# Substitutions in a nanobody against CheW

The target was the purine-binding chemotaxis protein CheW from *Soehngenia longivitae*.

Target sequence: MVQVIVFSLNNKLFAIPTNKVSEITKSVASIKVPNAPYWVEGLINLRGNVVTLLNLSKILSIDDGLCYNSIIILNYEDDLLGLLVDNVEQVLDIKEERIQILKKEDNQNIMGIIDIDNNIINVLDIEKLIGQIENKA

Starting nanobody, numbered sequentially along the chain: QVQLAESGGGLVQPGGSLRLSCSASGGSSVILTWGWYRQAPGKQRELVASIKVIGGGETNYADSVKGRFTISRDNVEKRVYLEMNNLKPEDTAVYYCNAEDIDGEYWGQGTQVTVSS

All structures and effects on binding described here were computed, so they are plausible estimates and not measurements.

## CDR1 and CDR3 around the target's Ile24 and Gln90

Trial 1 made S28M and L32F in CDR1 and, against the starting design, likely lost on predicted binding. The binder's Ser28 had made no lasting contact, while Leu32 had rested on the target's Ile24. The variant could not be placed reliably, so no contacts were available to explain the loss, and both substitutions were discarded.

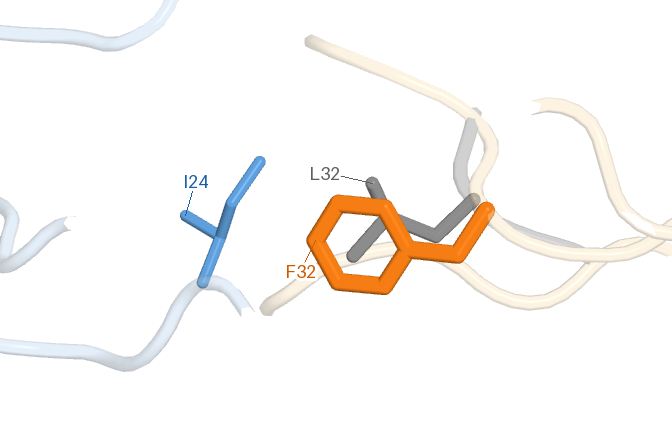
L32F beside the target's Ile24, with the old side chain in gray, the new one in orange and the target in blue. Each close-up shows one of several predicted models, with close polar atoms joined by dashes; the description keeps to bonds found in a majority of the models.

Trial 2, the variant with L32F and the CDR3 substitution I102P, was dropped because it was predicted to bind far worse. The binder's Ile102 had lain along the target's strand at Ile24, Thr25 and Lys26, and the variant had no dependable binding mode. Proline may have distorted CDR3, although its effect could not be separated from that of Phe32.

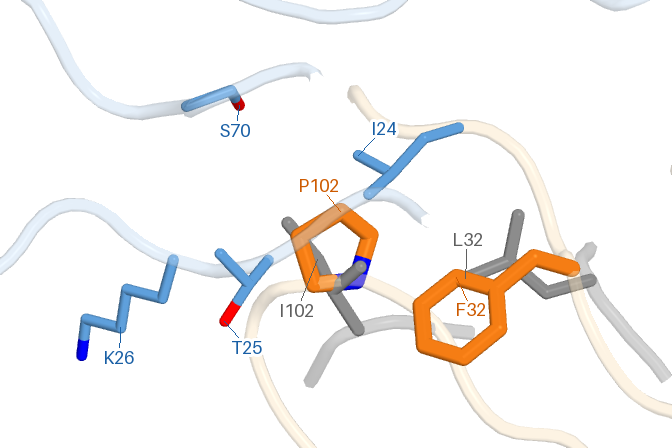
I102P and L32F with the target's Ile24, Thr25, Lys26 and Ser70.

With V30P in trial 3, predicted binding came out stronger than for the starting design. Val30, in the binder's CDR1, had touched only the target's Gln90, whereas Pro30 lay against Val88, Glu89, Gln90 and Val91. The compact ring probably fitted this strand well and may also have steadied the loop by restricting its backbone. The V30P variant became the working design.

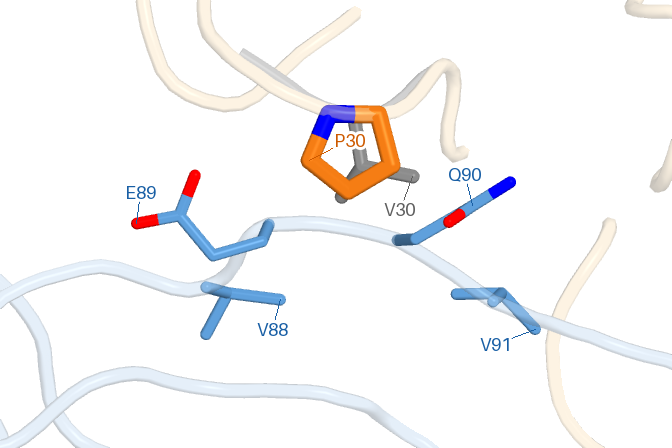
V30P with the target's strand from Val88 to Val91.

In trial 4, the modelled complex suggested that L32F on its own loosened binding relative to the working design. The binder's Phe32 kept leucine's contact with the target's Ile24 and also reached Val88. An aromatic ring is a reasonable partner for those hydrophobic side chains, so the contacts did not explain the loss. Leu32 stayed.

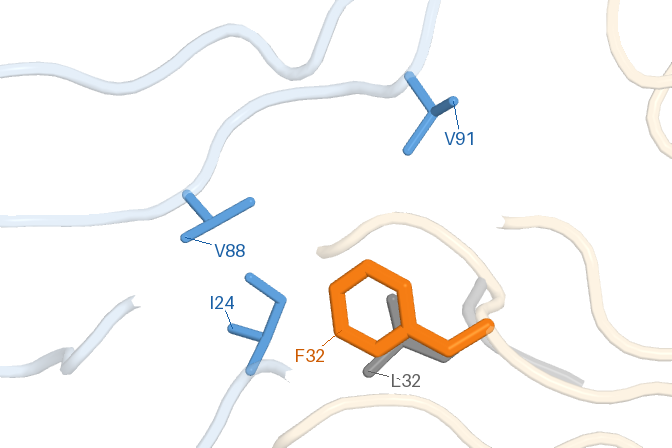
L32F with the target's Ile24, Val88 and Val91.

## CDR2 at the target's Gln3

Trial 5 introduced V53W, which was predicted to lose heavily to the working design. The binder's Val53 had made a backbone hydrogen bond to the target's Gln3 and nestled against Val91. With tryptophan, no convincing complex emerged. A backbone held that close to the target probably left too little room for an indole ring, and Val53 was retained.

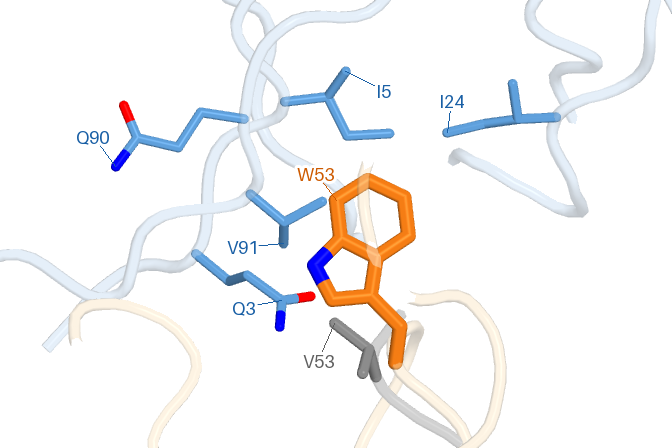
V53W laid onto the earlier design's pose, with the target's Gln3, Ile5, Ile24, Gln90 and Val91.

The G55Y variant of trial 6 was rejected, with far worse predicted binding than the working design. The binder's Gly55 had also made a backbone hydrogen bond to the target's Gln3, and after the substitution the nanobody's placement was uncertain. A broad, rigid ring may have been hard to accommodate here, though no reliable structure was available to confirm that.

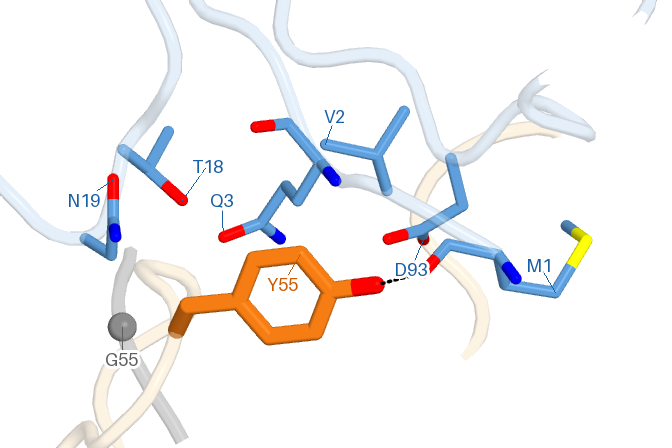
G55Y with the target's Met1, Val2, Gln3, Thr18, Asn19 and Asp93.

## CDR3 near the target's Lys26 and Ser70

With I102Y in trial 7, computed binding came out weaker than for the working design. There, the binder's Ile102 had leaned on the target's Thr25 and Lys26. Tyr102 touched Ile24 and Lys26 and formed a hydrogen bond to the target's Ser70, but the binder's Leu32 lost its hold on Ile24. The larger ring may have gained its contacts at the expense of CDR1, and it was not kept.

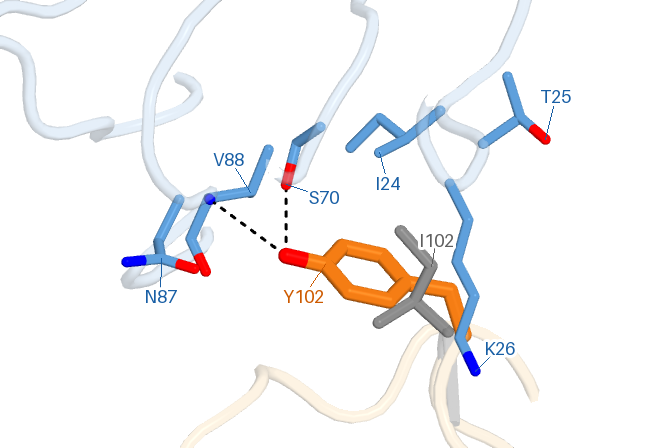
I102Y with the target's Ile24, Thr25, Lys26, Ser70, Asn87 and Val88.

Trial 8 combined G56S in CDR2 with I102Q, and the modelled complex suggested tighter binding than for the working design. Neither glycine nor serine at binder position 56 made a persistent contact. Gln102 gave up the target's Thr25, stayed against Lys26 and formed a hydrogen bond to Ser70, while the binder's Asp103 lost its salt bridge to Lys26.

Glutamine plausibly supplied a polar partner for Ser70 without the bulk of tyrosine. Serine might also have influenced the shape of CDR2, so neither substitution could take sole credit. Both joined V30P in the working design.

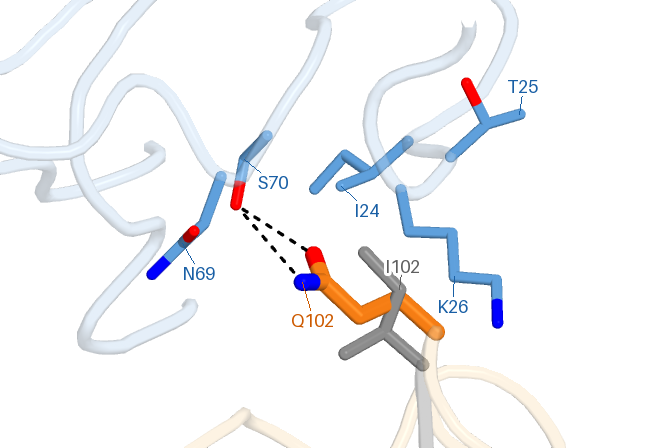
I102Q with the target's Ile24, Thr25, Lys26, Asn69 and Ser70.

## Packing contacts across the CDR loops

In trial 9, S28D with I54K likely lost to the working design on predicted binding. The binder's Ser28 had only grazed the target's Val88, but Ile54 had sat among Thr18, Val21 and Ile24. The nanobody now adopted a different pose, in which neither Asp28 nor Lys54 held a contact. Placing a charge on that largely nonpolar patch was a probable cause, although Asp28 may have contributed. Neither substitution was carried forward.

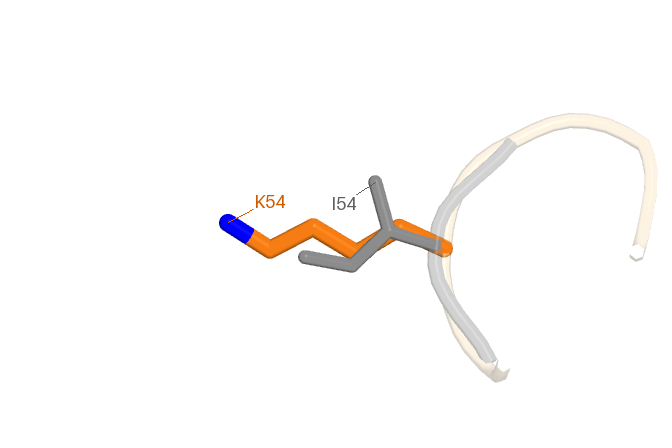
I54K with the old binder laid onto the new pose, where no target residue was near enough to draw.

The variant with V53A and D103Y, trial 10, was set aside as a far poorer predicted binder than the working design. The binder's Val53 had engaged the target's Gln3 and Val91, whereas Asp103 had merely brushed Lys26. The variant found no well-defined position. Alanine may have left a gap against Val91, which together with trial 5 would suggest a narrow size preference, but Tyr103 could also have been responsible.

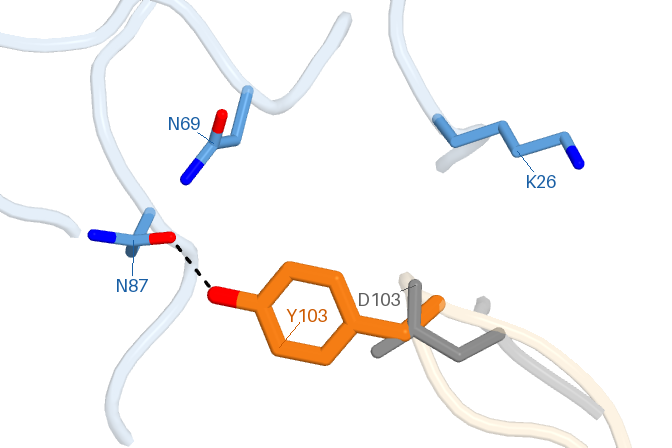
D103Y with the target's Lys26, Asn69 and Asn87.

With the reversions P30V and Q102I in trial 11, predicted binding came out weaker than for the working design. The binder's Val30 touched the target's Val88 and Gln90 but missed Glu89 and Val91, which proline had reached. Ile102 lay along the target's Ile24, Thr25 and Lys26 without a hydrogen bond to Ser70, and the binder's Asp103 again pressed against Lys26 in a salt bridge. These restored contacts apparently did not make up for what was lost, and the working design stood.

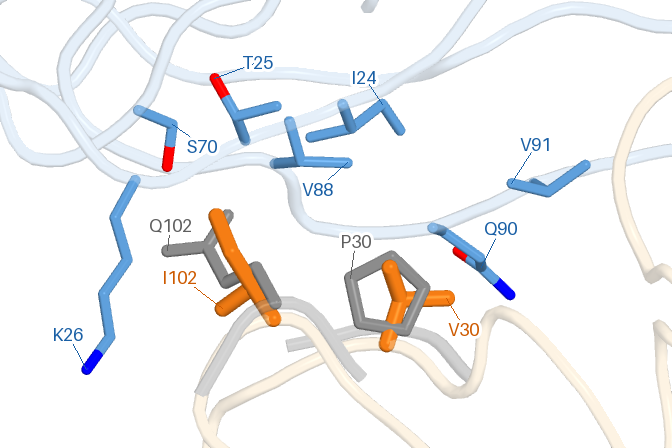
P30V and Q102I with the target's Ile24 to Lys26, Ser70, Val88, Gln90 and Val91.

Trial 12 paired P30V with Q102L, and the modelled complex pointed to looser binding than for the working design. The binder's Val30 covered the target's Val88 to Gln90 but again missed Val91. Leu102 behaved much like isoleucine, lining the target's Ile24 to Lys26 with no bond to Ser70, and the salt bridge from the binder's Asp103 returned. The pair was discarded. Because this trial and the previous one both removed Pro30, neither isolated the value of Gln102.

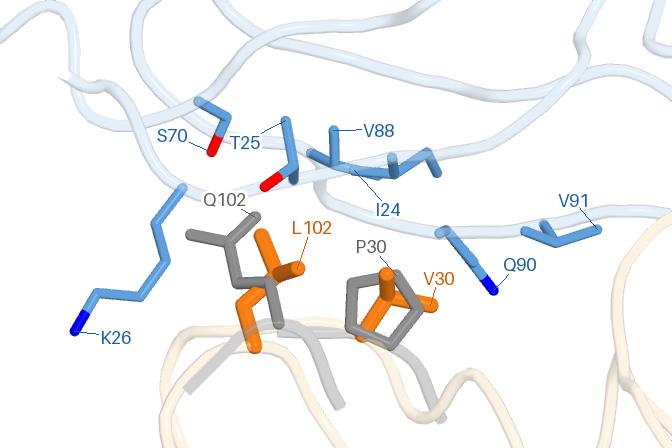
P30V and Q102L with the target's Ile24 to Lys26, Ser70, Val88, Gln90 and Val91.

## CDR1 and CDR2 along the target's Thr18 to Thr25

Trial 13 made G55R, which was predicted to lose to the working design on binding. The binder's Arg55 preserved glycine's backbone hydrogen bond to the target's Gln3. It also lay against the target's loop at Thr18 and Asn19 and formed a hydrogen bond to the backbone of Val21. The added contacts did not account for the loss, though the arginine's charge found no acidic partner in this pose. Gly55 stayed.

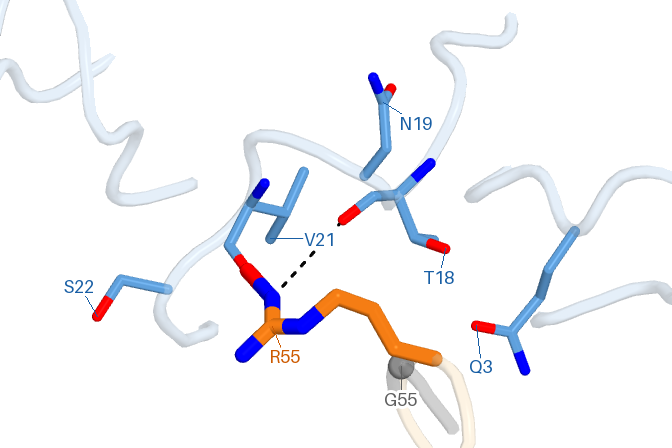
G55R with the target's Gln3, Thr18, Asn19, Val21 and Ser22.

The L32S and I54R variant of trial 14 was dropped, its predicted binding far worse than that of the working design. The binder's Leu32 and Ile54 had both covered the target's Ile24, with Ile54 extending to Thr18 and Val21. The nanobody moved to a different pose, and neither new residue kept a stable contact. As in trial 9, polar or charged side chains seemed poorly suited to this hydrophobic surface, though each substitution's share was unknown.

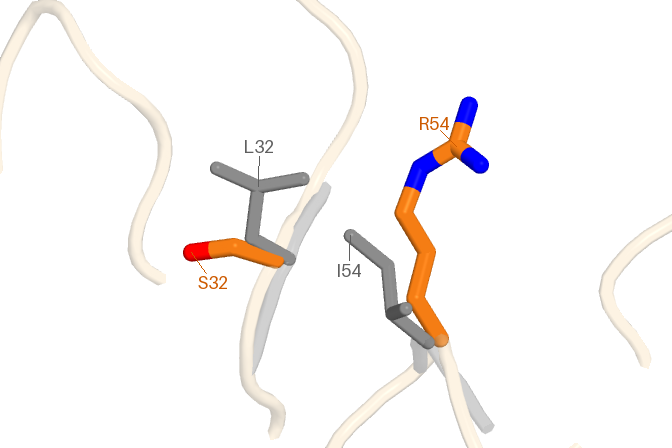
I54R and L32S with the old binder laid onto the new pose, where no target residue was near enough to draw.

With L32F and G55R together in trial 15, predicted binding came out far stronger than for the working design. The pose shifted. Where the binder's Leu32 had touched only the target's Ile24, Phe32 spread over Ile24, Thr25 and Val88. Arg55 retained the backbone hydrogen bond to the target's Gln3, rested against that residue and formed a salt bridge with Asp93.

Elsewhere, the binder's Ile54 gained contact with the target's Ile5, and the binder's Lys52 settled against the target's Glu23. There were apparent costs too: Lys52 came close to the like charge of the target's Arg47, and the framework residue Asn75 lost its hydrogen bond to the target's Asp93.

Each substitution had fared worse alone, G55R on this same working design and L32F on an earlier one. Together they may have favored a pose in which the ring fitted better and the arginine could reach an acidic partner. Both were carried forward.

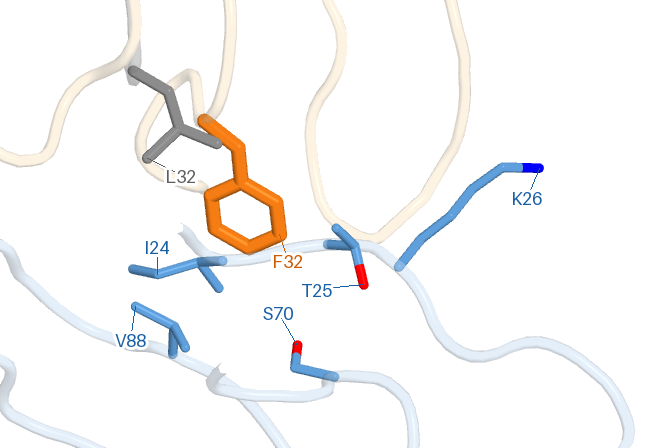
L32F with the target's Ile24, Thr25, Lys26, Ser70 and Val88.

Trial 16 introduced P30F and I54W, which were predicted to lose to the new working design by a wide margin. The binder's Pro30 had fitted against the target's Val88 to Val91, and Ile54 had been surrounded by Ile5, Thr18 and Val21 to Ile24. No trustworthy pose was found for the variant. Large aromatic rings probably overfilled one or both sites, and neither substitution was kept.

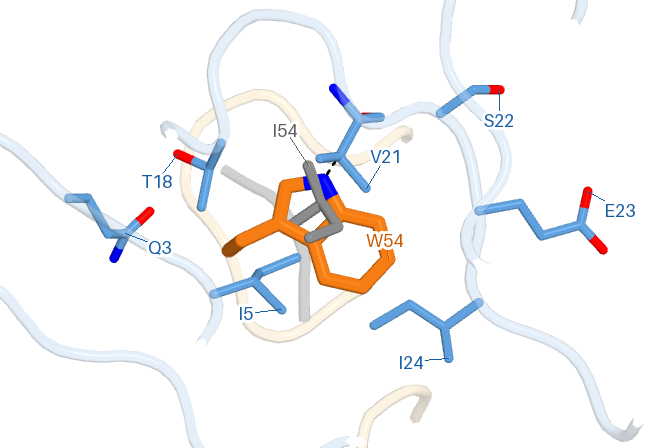
I54W with the target's Gln3, Ile5, Thr18 and Val21 to Ile24.

## The whole interface

The best design came from trial 15. It carried V30P, L32F, G55R, G56S and I102Q, had a confidently modelled interface, and was predicted to bind far better than the starting nanobody.

Final sequence: QVQLAESGGGLVQPGGSLRLSCSASGGSSPIFTWGWYRQAPGKQRELVASIKVIRSGETNYADSVKGRFTISRDNVEKRVYLEMNNLKPEDTAVYYCNAEDQDGEYWGQGTQVTVSS

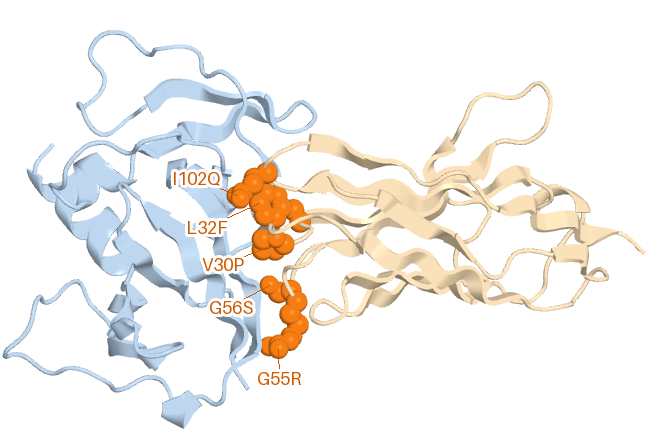
The final complex, with the target in pale blue, the binder in pale orange and the side chains that differ from the start as orange spheres.

The predictions favored a close-fitting CDR2 with medium-sized aliphatic side chains. The binder's Val53 sat on the target's Val91, and Ile54 filled the patch around Ile5, Val21 and Ile24. Binder positions 53 and 55 both made backbone hydrogen bonds to the target's Gln3.

In CDR1, they favored proline at position 30, against the target's strand from Val88 to Val91. Phenylalanine at binder position 32 and arginine at 55 were favored only as a pair, with the ring over the target's Ile24, Thr25 and Val88 and the charge matched to Asp93.

Neutral polar side chains at binder positions 56 and 102 were also favored together. In the final model, Ser56 formed a hydrogen bond to the backbone of the target's Val21, and Gln102 bonded to the target's Ser70, Asn87 and the backbone of Val88. The salt bridge from the binder's Asp103 to the target's Lys26 appeared dispensable.

The predictions disfavored tryptophan at binder position 53 and tyrosine at 55 or 102. On the less direct evidence of paired substitutions, they also argued against a charge or a large ring at 54, phenylalanine at 30, small side chains at 32 or 53, and proline at 102. Extra contacts alone were not enough, and the favored designs added polar bonds while keeping the target's hydrophobic surface snugly covered.